# Reading the interface between a minibinder and a bacterial lipoprotein

The starting design is a helical minibinder of 93 residues that lays mainly its first two helices against a bacterial lipoprotein.

Target sequence: MSKMNLRRAAPVIFAFLTFFALASCSQTGVKDASSLRGGETRPTLSPLNYTGVTALAYQAARDIPEVLDSLYCYCDCAKHSGHKSLLSCYVDEHAVHCDICIDEALMAYDLHRQGKDAVAIREAVDARFARASH

Starting binder sequence: FDRYYREYYKYYSRYFKKFRNVDILFDILLNLAREYLKQQAKKNPSSTKVIKLKIIIRMIKIIERLARRSGNEKRFFRRFLRLDRRLARIIKQ

Predicted structure:
Amino acid sequence: MSKMNLRRAAPVIFAFLTFFALASCSQTGVKDASSLRGGETRPTLSPLNYTGVTALAYQAARDIPEVLDSLYCYCDCAKHSGHKSLLSCYVDEHAVHCDICIDEALMAYDLHRQGKDAVAIREAVDARFARASH
Amino acid sequence: FDRYYREYYKYYSRYFKKFRNVDILFDILLNLAREYLKQQAKKNPSSTKVIKLKIIIRMIKIIERLARRSGNEKRFFRRFLRLDRRLARIIKQ
């Protein structure tokens, strides 16, 4: 076997391994979806108690609670109720009276249905609602 | 009907009309109808309410497929409102 073949194989293998390791560490702006969770553990209210868009919002919260628990609630009333996340608006009747909470839940459901993960959904919701809160 | 339309139009105009996403409303409505069917079938599986729920679930599925093919958001938003209203009447029985 020639020395040239061994030398070519070794640099290629080494470069591939180092490139793979660096790519795994290069996502400093991406967080684990679990780190976004507010930690709301109480059950959401049944959508079957409501009609109209309110029932749809509570159904969305039942369908994707982990996503809603990863979202910030931009409603001012949530700041006074000990809410941990958007999901907290759906464990009681705060969402019944909250247009922002309903808009956030329906947007989250739409993005989740498109295949977006909780990180991407959080970023999109923040981009839309954080600016409006000013 | 007019109040019901205005309630939905508020949310529809702010998000779904802009993003042409009326079929999301059908998906959530379908899940809601299935949850209600599950609850009612446990109580009385042969009731008229259970029969009506099975029929409206089939109607929602059919109209959602047509909406995806059509791309006509305004026409299918009105059809969504009729189905949602019909489901609400079944629930209140």

Binder helix 1 runs from the target's loop at G52 to its acidic D99 and D103. Helix 2 covers the target's L48 and L56 and pairs charges with its R62 and R113.

All structures and outcomes here come from computer prediction, and none is measured. Each variant is compared with the baseline, the best design so far, and changed positions always belong to the binder.

## Y to H at position 8

This variant's affinity is predicted to rise above the baseline. In helix 1, Y8 hydrogen-bonds to the backbone of target G52 and V53. The smaller H8 keeps the V53 bond, while binder Y4 and Y12 gain backbone bonds to G52 and V53, respectively. A compact polar group may let these neighbors settle closer. H8 is carried forward.

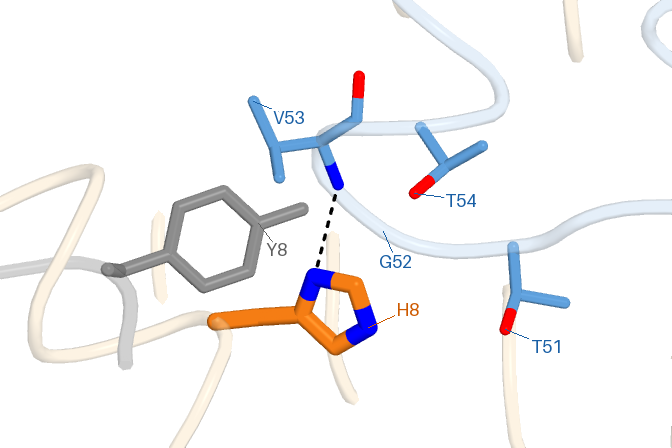
Y to H at position 8 near target G52 and V53, with the old binder laid onto the new pose (old side chain gray, new orange, target residues blue). These views use one predicted model apiece and draw its polar contacts as dashes; only those that persist from model to model count as bonds in the text.

## Y to F at position 15

The prediction is a decline in affinity from the baseline. Both rings rest against target L106 from helix 1, so the change removes only a hydroxyl. The contacts do not explain the loss, and Y15 stays.

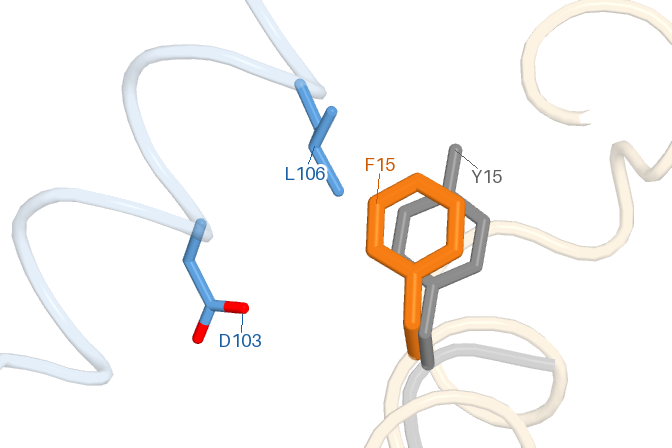
Y to F at position 15, beside target D103 and L106.

## H to F at position 8

What this change does, in the model, is sharply reduce binding. F8 touches target G52, V53 and L56, but its side chain cannot hydrogen-bond. The backbone bond to V53 disappears, as does that of binder Y12. Since Y and H both bond here, polarity probably matters more than added nonpolar contact.

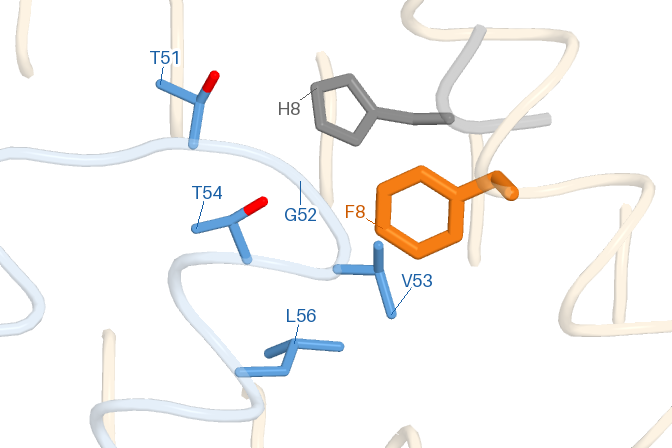
H to F at position 8, beside target G52, V53 and L56.

## D to E at position 23

Following this change, the complex shows essentially unchanged predicted binding. At the start of helix 2, D23 only grazes target R113 in this baseline, whereas the longer E23 forms a salt bridge. Such pairs can gain little when they compete with water, which may apply here. D23 stays.

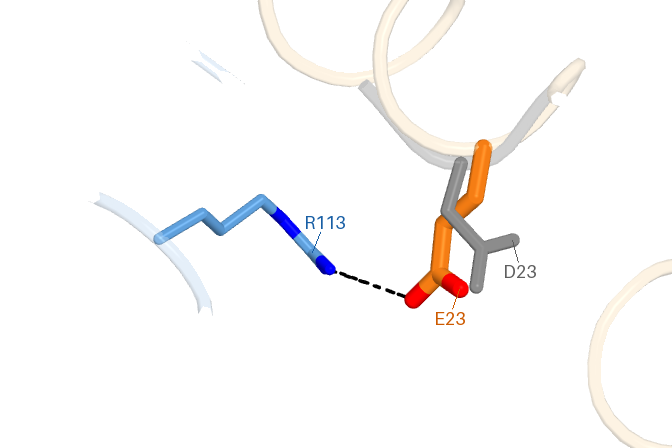
D to E at position 23, beside target R113.

## I to F at position 24

With F24 in place, modelled binding is about the same as for the baseline. Both side chains lie against target L106, Y109 and D110. This helix 2 site seems to accept a larger hydrophobic group without rewarding it, so I24 stays.

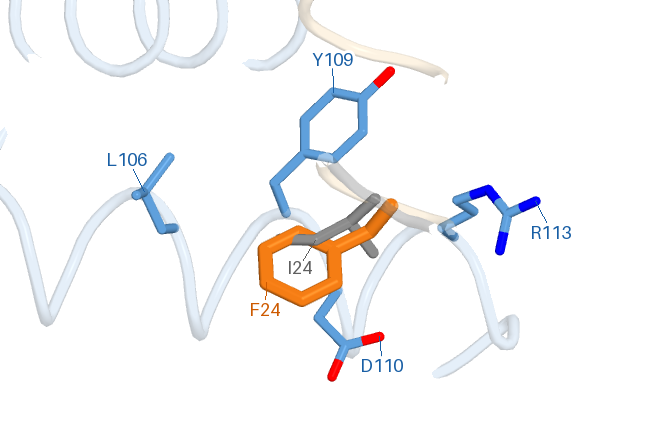
I to F at position 24, among target L106, Y109, D110 and R113.

## L to E at position 32

The binder with E32 is expected to bind far less avidly than the baseline. L32 in helix 2 nestles against target P47, A55 and Q59, and the variant cannot be placed reliably on the target. Burying a carboxylate in this largely nonpolar patch is probably too costly.

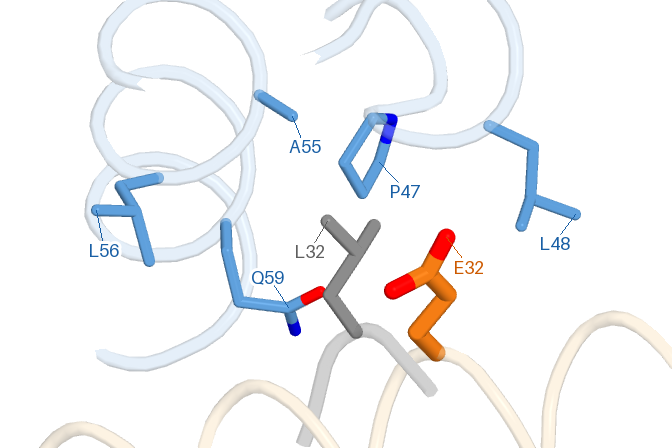
L to E at position 32, near target P47, A55 and Q59.

## Y to T at position 15

Predicted affinity sinks far below the baseline. Y15 covers target L106, but the short T15 merely brushes L106 and D103, and binder H8 loses its backbone bond to V53. Ring size probably matters, though the earlier F variant suggests that a ring alone is not enough.

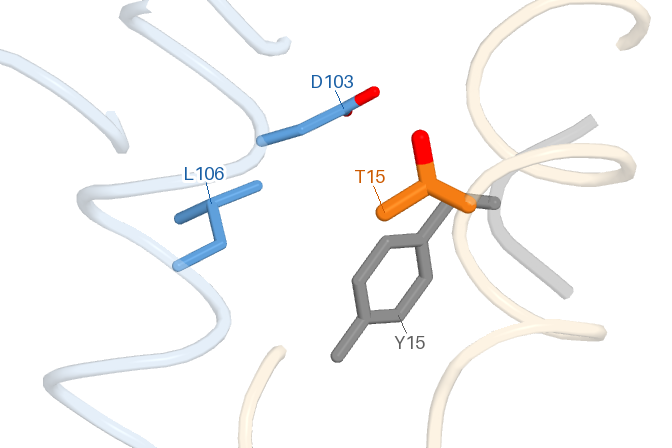
Y to T at position 15, beside target D103 and L106.

## Q to Y at position 39 and D to L at position 84

The computed result is a steep decline in affinity. In the baseline, Q39 in helix 2 rests on target L48, and D84 in helix 4 skims G52 and L56. Both replacements are more hydrophobic, yet no dependable binding arrangement emerges. Neither change can be singled out.

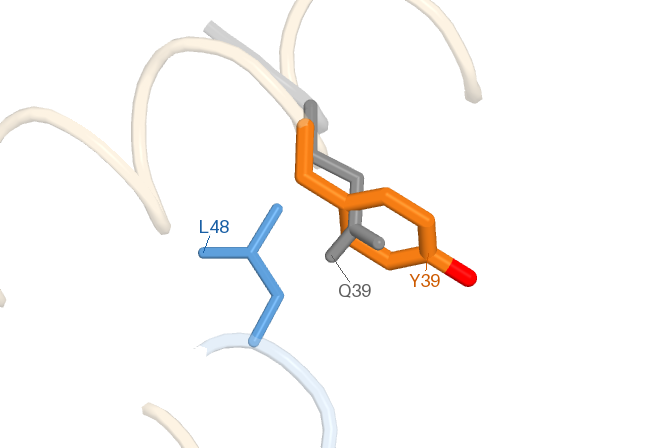
Q to Y at position 39 near target L48, with the variant laid onto the earlier design's pose.

## Y to I at position 12 and E to K at position 35

Together these changes greatly reduce predicted binding, and leave the binder's placement uncertain. Y12 in helix 1 bonds to the backbone of target V53 and touches L56, while E35 in helix 2 pairs with R62. The I side chain cannot hydrogen-bond, and K would bring a positive charge toward R62. Either could be responsible.

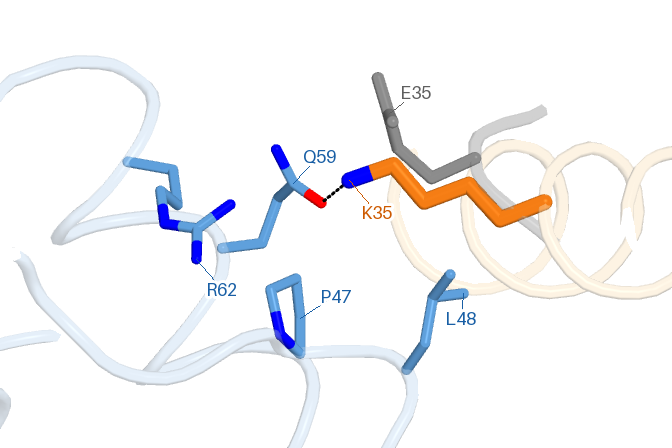
E to K at position 35, near target L48, Q59 and R62.

## H to Q at position 8 and D to T at position 27

Following these changes, the modelled complex shows improved binding. Q8 preserves the contact with target G52 and the backbone bond to V53. In helix 2, T27 replaces the salt bridge to target R113 with a hydrogen bond and still touches Y109. That charge pair appears dispensable, but the gain cannot be assigned to either change. Both are carried forward.

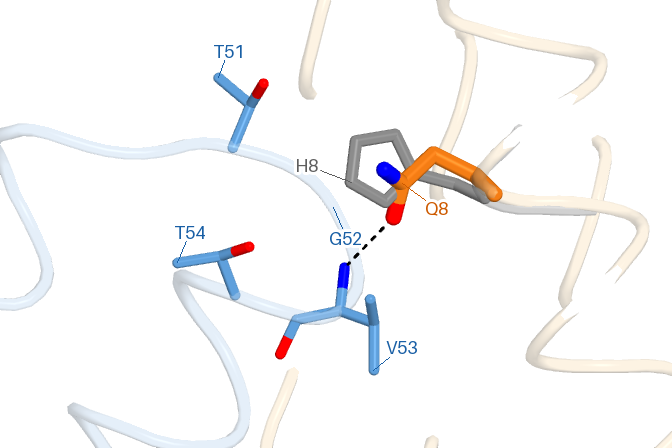
H to Q at position 8, beside target T51, G52 and V53.

## I to L at position 28

With L28 in place, predicted binding is about as strong as before. I28 in helix 2 fits among target L56, Q59 and Y109, and L28 also reaches A60. The site apparently accepts either branching pattern. I28 stays.

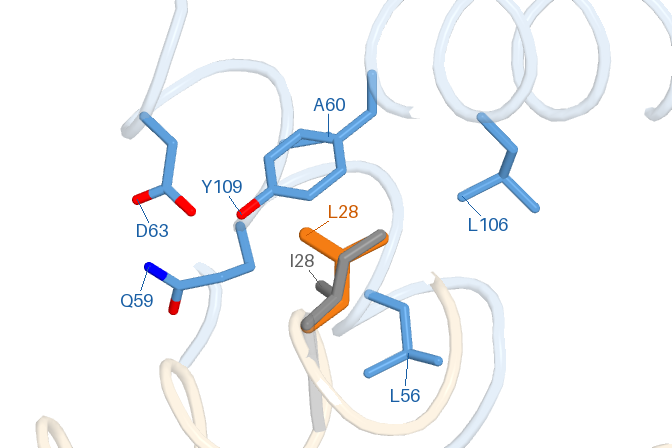
I to L at position 28, among target L56, Q59, A60 and Y109.

## A to S at position 88

This binder is predicted to bind about as avidly as the baseline. A88 in helix 4 leans on target T51, while S88 only skims T51 and G52. The added hydroxyl finds no hydrogen-bond partner on the target, and A88 stays.

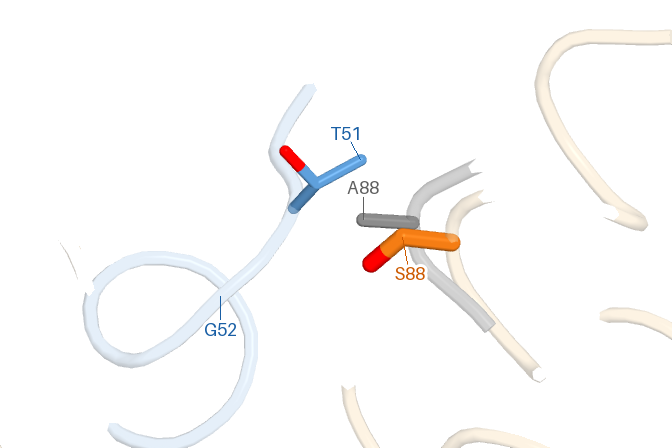
A to S at position 88, beside target T51 and G52.

## L to F at position 25 and E to Q at position 35

Computed affinity falls far below the baseline. In helix 2, F25 makes fuller contact with target L56 and L106 than L25 does. Q35 trades the R62 salt bridge for hydrogen bonds to Q59 and R62. Binder Y11 also loses contact with target D99, I102 and D103. Added bulk, lost charge or both may be the cause.

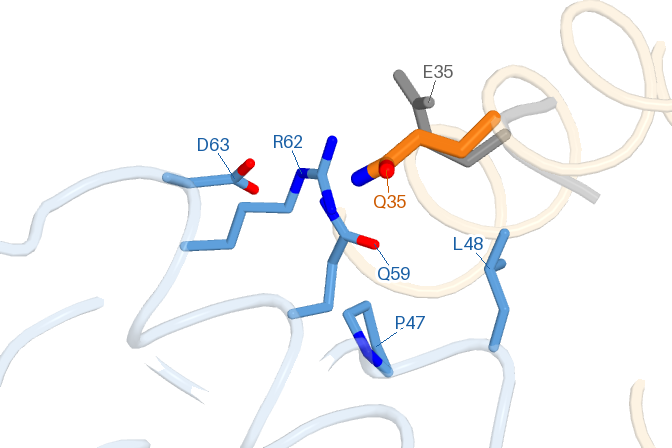
E to Q at position 35, near target Q59 and R62.

## D to Q at position 23 and Y to E at position 36

The prediction is a large drop in affinity. D23 now pairs with target R113, though it lies near the like-charged D110, and Q23 holds no lasting contact. Farther along helix 2, E36 still touches target L48, but a carboxylate is a poorer chemical match for leucine than a ring. The two effects cannot be separated.

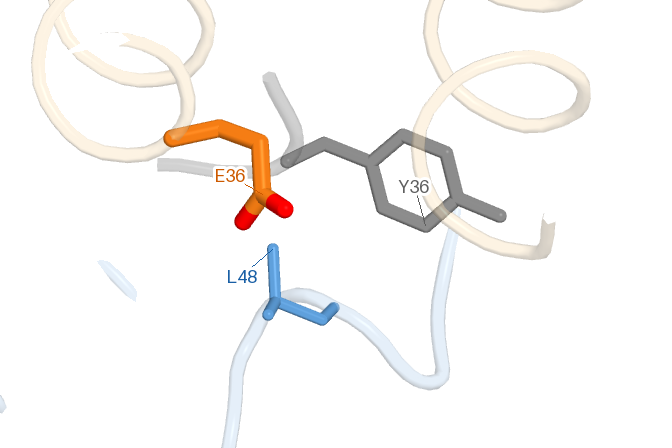
Y to E at position 36, beside target L48.

## E to Y at position 35

What this change does is greatly weaken modelled binding. Y35 spreads over target P47, L48 and R62 but gives up the salt bridge. This variant isolates position 35 and suggests that the acid matters, in keeping with the paired variants carrying K or Q.

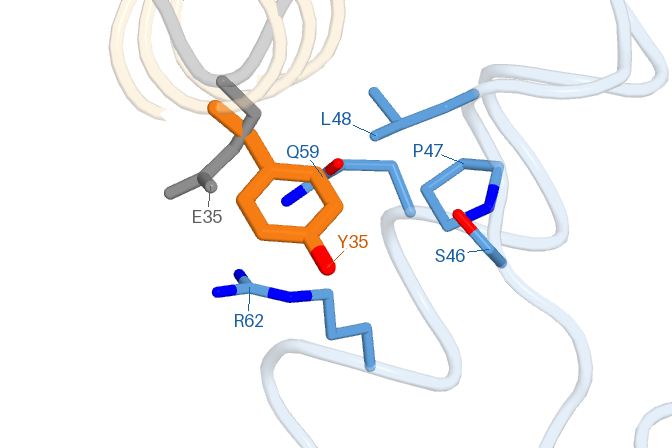
E to Y at position 35, near target P47, L48 and R62.

## Y to N at position 12

Following this change, predicted binding is severely impaired. N12 still touches target V53 but loses the backbone bond and the L56 contact, and binder Y4 and Q8 lose interactions with G52. Polarity alone seems insufficient here, probably because N lacks the reach and surface of Y.

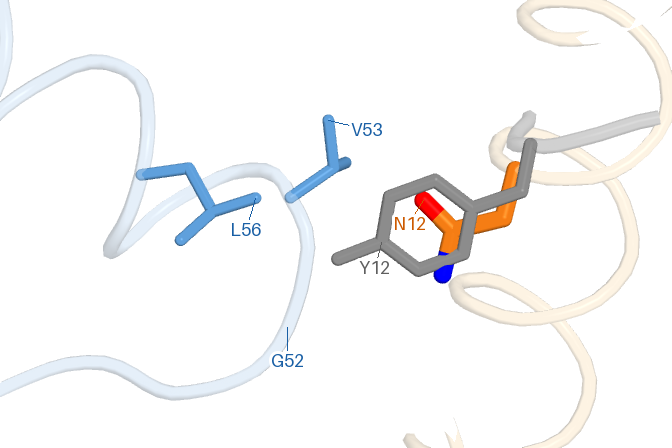
Y to N at position 12, near target G52, V53 and L56.

## Y to F at position 11

With F11 in place, computed binding is stronger than for the baseline. This helix 1 ring keeps its contacts with target V53, D99, I102 and L106 while giving up a hydrogen bond to D103. Binder I28 and L29 gain contacts with A60 and L56, respectively. The hydroxyl may cost more to strip of water than its bond repays. F11 is carried forward.

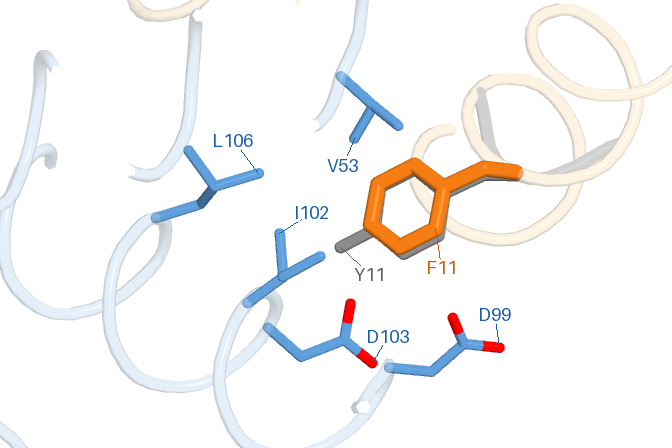
Y to F at position 11, among target V53, D99, I102, D103 and L106.

## N to D at position 21

The binder with D21 is expected to bind much less avidly than the baseline. N21, in the loop between helices 1 and 2, hydrogen-bonds to target D110. D21 has nearly the same shape but loses that bond and sets acid beside acid, so repulsion is the likely cause. N21 stays.

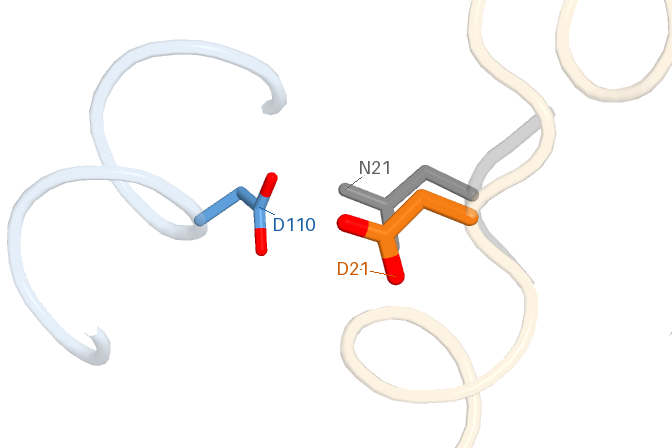
N to D at position 21, beside target D110.

## The final design and what this target wants

The best design carries Y to Q at position 8, Y to F at position 11 and D to T at position 27. It is predicted to bind far better than the start, with a confidently modelled interface.

Final binder sequence: FDRYYREQYKFYSRYFKKFRNVDILFTILLNLAREYLKQQAKKNPSSTKVIKLKIIIRMIKIIERLARRSGNEKRFFRRFLRLDRRLARIIKQ

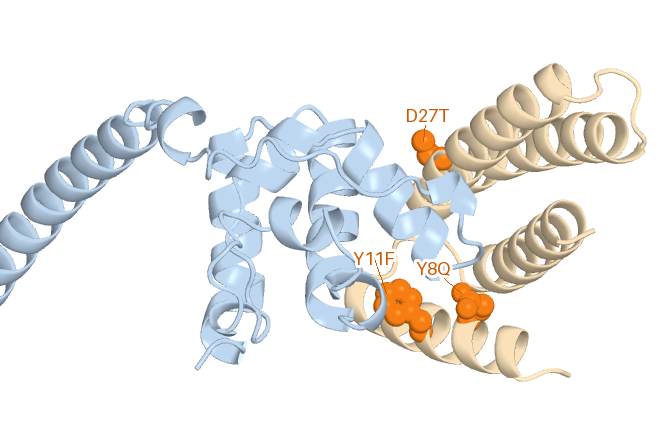
The final complex, with the target pale blue, the binder pale orange and side chains that differ from the start shown as orange spheres.

On helix 1, the predictions favor a compact hydrogen-bonding residue, H or Q, at position 8, and Y at position 12, both bonding to the backbone of target V53. They prefer F at position 11 but Y at position 15, so each hydroxyl needs judging separately. The connecting loop does best with neutral N21 facing target D110.

On helix 2, they favor hydrophobic L32 against target P47 and A55, and acidic E35 opposite R62. They tolerate D or E at position 23, I or F at 24, and I or L at 28. Support for T27 and for keeping Y36 comes only from paired changes.

The predictions argue against F at position 8, short side chains at 12 and 15, an acid at 21 or 32, and removing the acid at 35.